# Side-chain replacements in a nanobody against a DM10 domain

The surface covered by this nanobody consisted mainly of β-strands, where tyrosines and an isoleucine lay among acidic and basic side chains. It belonged to the DM10 domain of bovine EF-hand domain-containing family member C2. All structures and outcomes here were predicted by computation, not measured, and real binding may differ.

Target: DKQVLSFDAYLEDEVPDKSQENYRIRRYKIYFYLEDDTVEVNEPVLQNSGLPQGIFIRRHRISLPPPNEDQFYTVHHFNVNTDIVFYGRTFKVYDCDAFTKNFLTKIG

Starting nanobody: QVQLVESGGALVQPGGSLRLSCAASGFTNNLFIVRWYRQAPGKEREWVAAILHFSGRATYEDSVKGRFTISRDDARNTVYLQMNSLKPEDTAVYYCAAEEIREVVRLGGSDNDDHWGQGTQVTVSS

In silico complex, binder last:
């Protein structure tokens, strides 16, 4: 139960320009901690230093979006090809690691 | 190794329709953009349409908006270009190309396409 599930997700952001010719794909790792149902979201450090990266959402239990904000995310809410909403932001999950894939297959 | 294979080019009359296919293989995930370009005889290659493969978001060059539709079929890992109301000026070799996305991607034409198909001829003539 100290196992951690790992998902890959993206957030599509538009880079401001007048023609909308550029588009930013923001990539995130979403970790779900099975021991206490907490979630952490990291934005990987980009090649170009940028540095101040890593933790995008600190580890804690995250509420479901309205109208269910009195409930929290559980493992059953996470899967590949799903949308996950944290604090008004929609993360589109596109992959997960082999351990996570196997785990989800077993419970599912 | 990534491979792109176009098909569907043909001779059609003005006002006709064609559907081009771009079959993609060798990608390790769905974070790539597919673009269609075309090159008419004696002209420079021009961007036609693009689609973010994972999300399905599509963009178009102004002269084809409303006539062409780019789409994808995740099950077959294939991108389509549906071309309606074809005109003689649409005559060209059509190429599909793809860029593996890192962080920022241009939704129009780009010099960053990593992989190219061989092209398929579309001819619109009476």
């Amino acid at each position: 139960d100290k196992q951690v599930l790992s998902f890959d997700a993206y957030l599509e952001d538009e880079v401001p320009d007048k023609s909308q010719e550029n588009y930013r794909i923001r990539r995130y790792k979403i970790y779900f901690y099975l021991e206490d149902d907490t979630v952490e979201v990291n934005e990987p450090v980009l090649q170009n230093s940028g540095l101040p990266q890593g933790i995008f959402i600190r580890r804690h239990r995250i509420s479901l979006p309205p109208p269910n904000e009195d409930q929290f995310y559980t493992v059953h809410h996470f899967n590949v090809n799903t949308d996950i909403v944290f604090y008004g932001r929609t993360f589109k999950v596109y992959d997960c690691d082999a351990f996570t894939k196997n785990f989800l297959t077993k419970i599912g | 190794q990534v491979q792109l294979v176009e098909s569907g080019g043909a001779l059609v009359q003005p006002g006709g329709s064609l559907r081009l296919s771009c079959a993609a293989s060798g990608f390790t995930n769905n974070l790539f953009i597919v673009r269609w370009y075309r090159q008419a005889p004696g002209k420079e290659r021009e961007w036609v349409a693009a689609i973010l493969h994972f999300s399905g978001r599509a963009t178009y060059e102004d002269s084809v908006k409303g006539r062409f539709t780019i789409s994808r079929d995740d099950a077959r890992n294939t991108v389509y270009l549906q071309m309606n109301s074809l005109k003689p000026e649409d005559t060209a070799v059509y190429y599909c190309a793809a860029e593996e996305i890192r962080e920022v991607v241009r939704l129009g034409g780009s010099d960053n396409d990593d992989h190219w198909g061989q092209g398929t001829q579309v001819t619109v003539s009476s």

Numbering ran sequentially along each chain, not by an antibody scheme. The nanobody's CDR1 and CDR2 loops met target Tyr10 and Tyr94, while CDR3 formed backbone hydrogen bonds along target Glu21, Tyr23 and Ile25. Each mutant was built from, and compared with, the best design so far, called the incumbent.

1. R57F/E103I/L107F replaced Arg57 and Glu103, salt-bridged to target Glu14 and Arg24 respectively, and Leu107, which rested on target Tyr23. The mutant ranked lower. It could not be placed reliably, though exchanging two charge pairs for hydrophobic groups was a plausible cost.

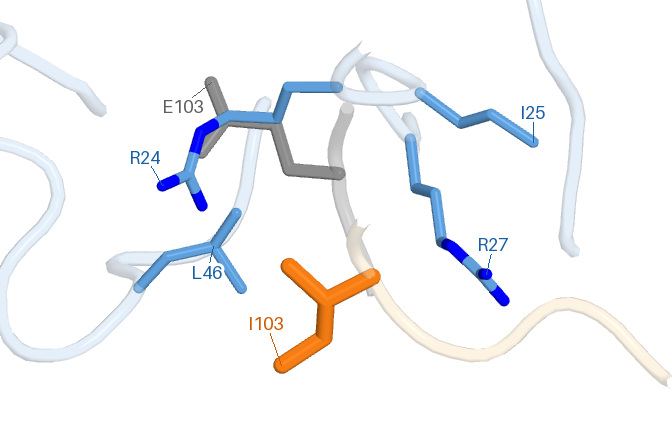
E103I beside target Arg24, Ile25 and Leu46, with the old side chain gray, the new one orange and target residues blue. These views use one predicted model apiece and draw its polar contacts as dashes; the description keeps to bonds found in a majority of the models.

2. In L52K/F54E/I101V, the original residues lay against the target's Tyr23 (Leu52), Tyr10 and Tyr94 (Phe54), and Ile25 (Ile101). The combination was computed to be unfavorable. No dependable structure emerged; the new charges may have suited this largely nonpolar patch poorly.

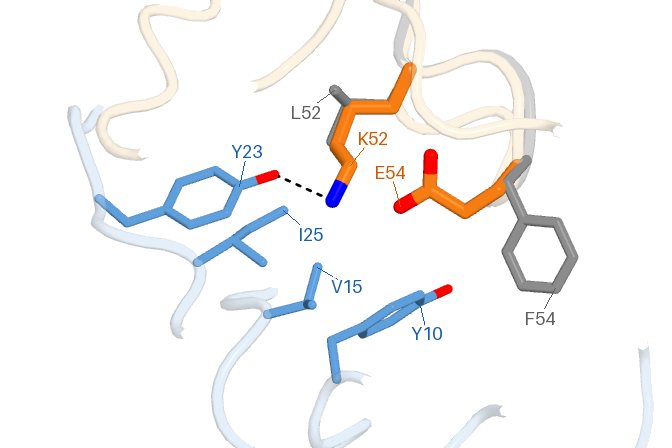
F54E and L52K near target Tyr10, Tyr23 and Ile25, with the old binder superimposed on the new pose.

3. R102D/E103D/V105Y altered CDR3, where Arg102 grazed target Arg27, Glu103 paired with target Arg24, and Val105 lay along target Tyr23. The ranking hardly moved. The binding arrangement was too uncertain to explain why.

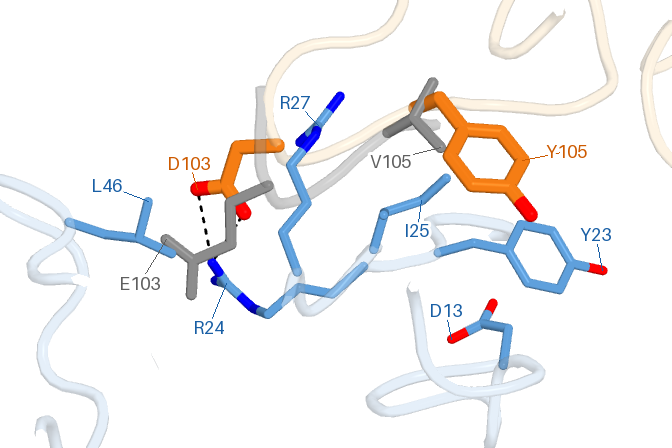
E103D and V105Y with target Tyr23, Arg24, Ile25 and Arg27.

4. L31W/R57Y/V105F put aromatic rings in place of Leu31, Arg57 and Val105, whose respective target partners were the Tyr10 and Tyr94 pair, Glu14, and Tyr23. This mutant ranked about level with the incumbent. The nanobody shifted, with Trp31 additionally reaching target Ile25 and Arg27, and Phe105 reaching Ile25. Those gains may have been offset by the lost Glu14 bridge and by binder Glu103 approaching the like-charged target Glu43.

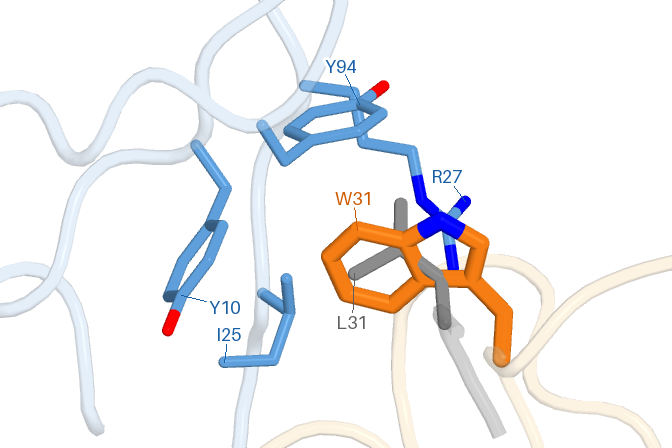
L31W among target Tyr10, Ile25, Arg27 and Tyr94.

5. N29S/R57K/R106T changed Asn29, which had no consistent partner, Arg57, paired with target Glu14, and Arg106, which brushed target Glu21 and Asn22. The computed effect was roughly neutral. Lysine preserved the positive charge, but the model left its contacts unresolved.

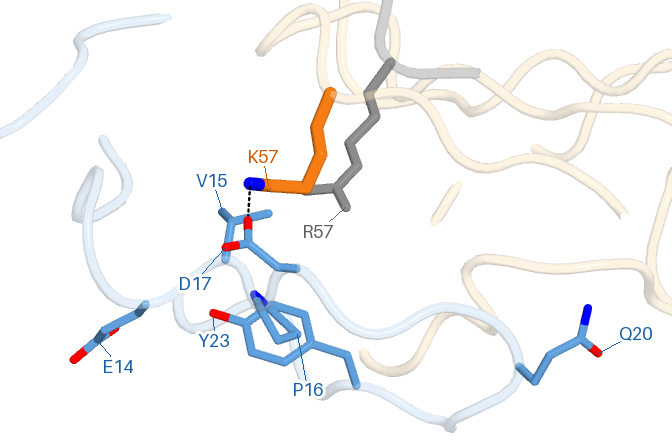
R57K near target Glu14, Asp17 and Tyr23.

6. N30S/A58T/E103D replaced two residues without stable contacts and shortened Glu103, which touched target Arg24, Ile25 and Leu46. Predicted stability was essentially unchanged. Asp103 gave up Leu46 but retained the Arg24 salt bridge and the backbone bond to Ile25, suggesting that charge mattered more here than length.

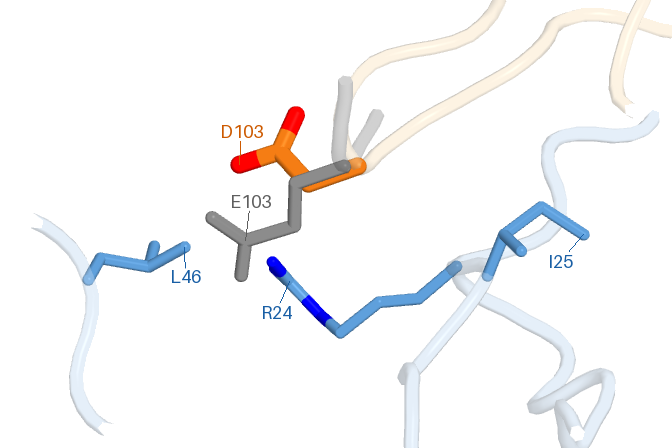
E103D with target Arg24, Ile25 and Leu46.

7. I33V/F54L reduced the size of Ile33, which lacked a steady target contact, and Phe54, seated on target Tyr10 and Tyr94. The pair was predicted to stabilize the complex, and this mutant became the incumbent. Leu54 kept both tyrosines and added target Lys92, while binder Asn29 gained target Asp95. Leucine may have fitted more easily than a rigid ring, although Val33 could have contributed indirectly.

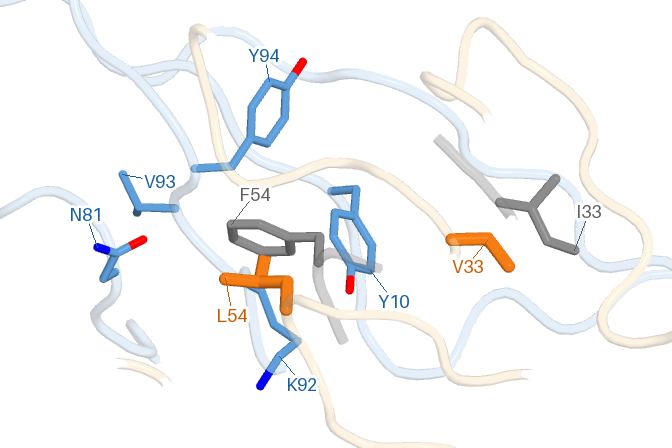
F54L and I33V, shown with target Tyr10, Lys92 and Tyr94.

8. Before the replacements N29Y/L52W/S55V, Asn29 lay against target Tyr94 and Asp95, Leu52 just reached target Tyr10, and Ser55 met target Lys92. The mutant ranked far lower. Its placement was uncertain, so crowding by the larger side chains was only a possible cause.

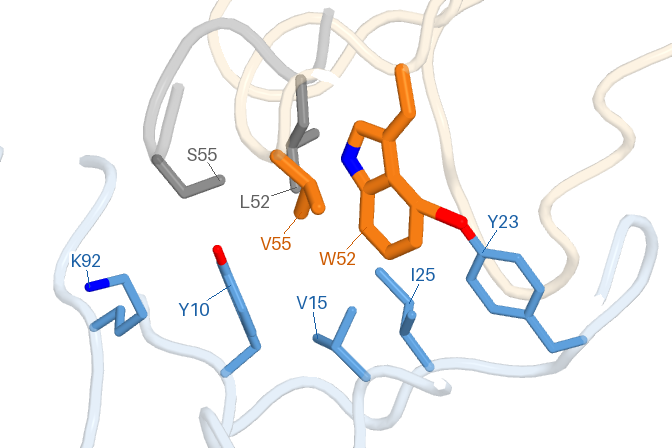
L52W and S55V near target Tyr10, Tyr23 and Lys92.

9. N29L/N30R/V104I replaced the same Asn29, along with Asn30, hydrogen-bonded to target Asn81, and Val104, which skimmed target Asn22, Tyr23 and Arg24. Computed to be strongly favorable, all three were carried forward. Leu29 made no lasting contact, but Arg30 lay on target Tyr94 and formed a salt bridge with Asp95, while Ile104 settled against target Arg24. Binder Ser55 and Arg57 also engaged target Glu12. Arginine's long, positively charged side chain probably suited a ring beside an acid, though no replacement was tested alone.

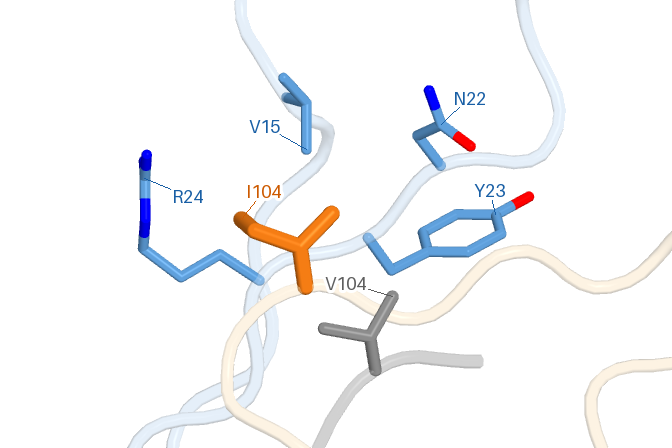
V104I alongside target Asn22, Tyr23 and Arg24.

10. R102K/G109P involved Arg102, in glancing contact with target Ile25, Gln47 and Asn48, and Gly109, which had no regular partner. The ranking stayed about the same, and the incumbent remained. Lys102 only brushed target Ile25, and Pro109 target Gln20, consistent with peripheral positions that tolerated change.

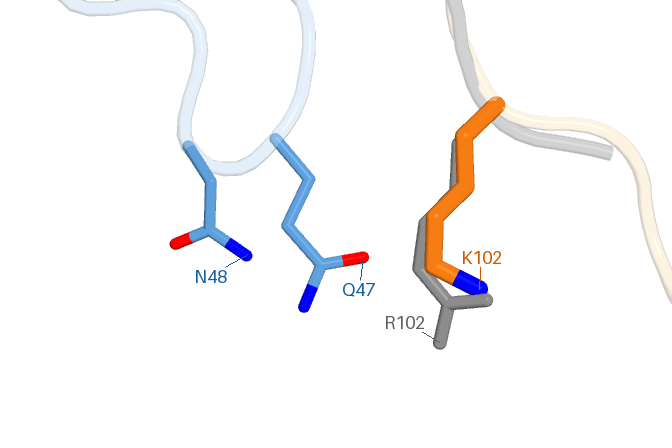
R102K near target Gln47 and Asn48.

11. E103L/V105L exchanged Glu103, which lay against target Arg24 and Arg26 and was salt-bridged to the former, and Val105, backbone-bonded to target Tyr23. These replacements were predicted to destabilize the complex. Both leucines kept their backbone bonds, with Leu103 touching target Arg24, Ser49 and Leu51, and Leu105 touching Ile25. This packing apparently failed to repay the lost charge pair and other losses, including binder Ser55's bond to target Glu12.

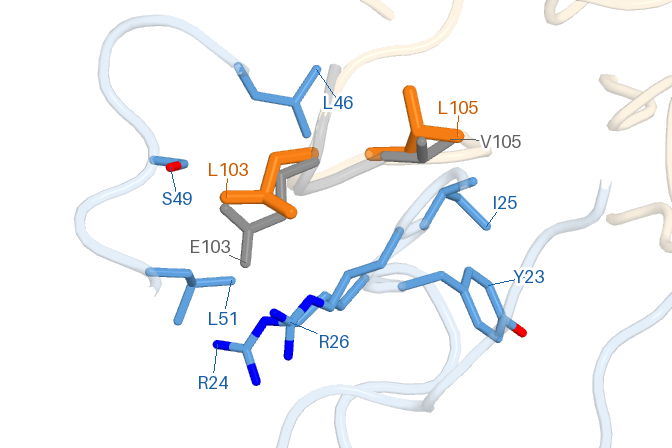
E103L and V105L with target Tyr23, Arg24, Ile25, Arg26 and Leu51.

12. I101N/E103A/V105M changed Ile101, which lightly touched target Ile25 and Arg27, together with Glu103 and Val105, still bonded along the target's Tyr23 to Ile25 segment. The result was computed to be strongly unfavorable. New contacts could not be assigned with confidence, but removing the acid at position 103 was again a likely contributor.

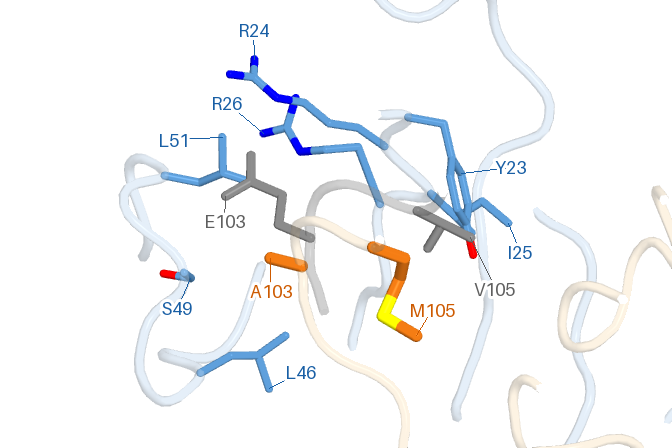
E103A and V105M beside target Tyr23, Arg24, Ile25 and Arg26.

13. L52V/L54F shortened Leu52, then resting on target Ile25, and restored phenylalanine in place of Leu54, on target Tyr10 and Tyr94. This mutant ranked far below the incumbent. Val52 moved to target Tyr23, Phe54 traded Tyr94 for Ile25, and binder Arg30 lost its bridge to target Asp95. The altered CDR2 shape may have unsettled the wider interface, in keeping with the preference for Leu54 suggested by mutant 7.

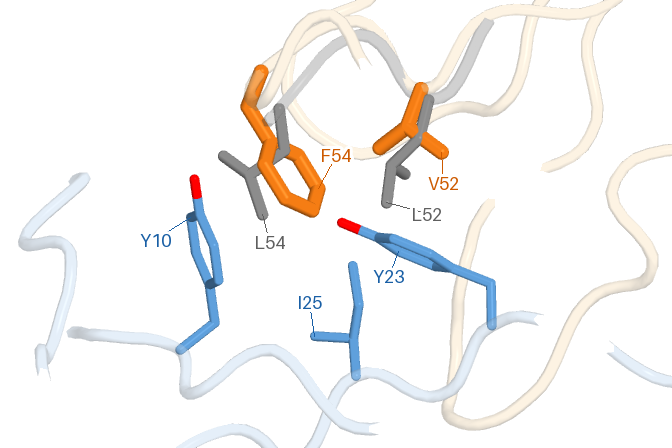
L54F and L52V with target Tyr10, Tyr23 and Ile25, the old binder overlaid on the new pose.

14. H53I/A58T/N112D replaced three residues that had no persistent contact with the target. The mutant ranked higher and became the incumbent. None of the new side chains engaged the target either, and binder Leu52 loosened from target Ile25, so the contacts did not explain the gain.

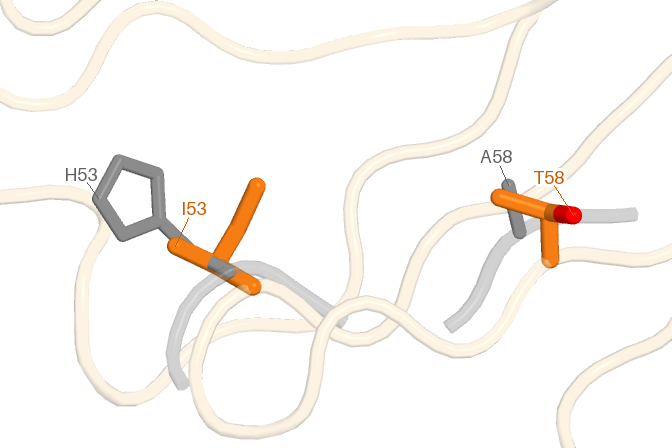
A58T and H53I, with no target residue close enough to be drawn.

15. L52K/I104Y placed a charge at Leu52, now only grazing target Glu12 and Ile25, and a ring at Ile104, which leaned on target Arg24. A large destabilization was predicted. No trustworthy arrangement was obtained; lysine near nonpolar residues, the bulk of tyrosine, or both may have been responsible.

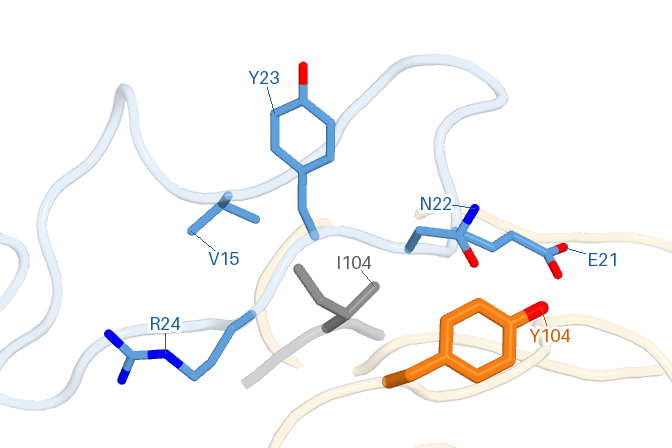
I104Y near target Glu21, Asn22, Tyr23 and Arg24.

The best design overall was mutant 14, carrying N29L/N30R/I33V/H53I/F54L/A58T/V104I/N112D. It ranked far higher than the starting nanobody, and its interface was modelled with moderate confidence.

Final nanobody: QVQLVESGGALVQPGGSLRLSCAASGFTLRLFVVRWYRQAPGKEREWVAAILILSGRTTYEDSVKGRFTISRDDARNTVYLQMNSLKPEDTAVYYCAAEEIREIVRLGGSDDDDHWGQGTQVTVSS

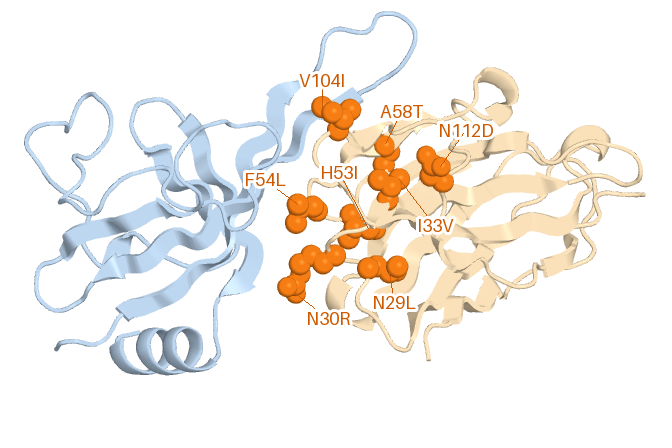
The final complex, with the target pale blue, the binder pale orange and side chains that differ from the start as orange spheres.

Against this target, the predictions favored a CDR3 whose backbone at positions 103, 105 and 107 paired with target Ile25, Tyr23 and Glu21. Position 103 called for an acid facing target Arg24 and Arg26, accompanied by aliphatic side chains at 104 and 107 against Arg24 and Tyr23. In the other loops, the preferred design covered target Tyr10 and Tyr94 with Leu31 and Leu54, and matched the target's acids with Arg30 at Asp95, Ser55 at Glu12, and the apparently more replaceable Arg57 at Glu12 and Glu14.

The predictions argued against removing the acid at 103, replacing Leu52, or putting a charge or an aromatic ring at 54. Because every mutant combined replacements, these preferences at single positions remained inferences.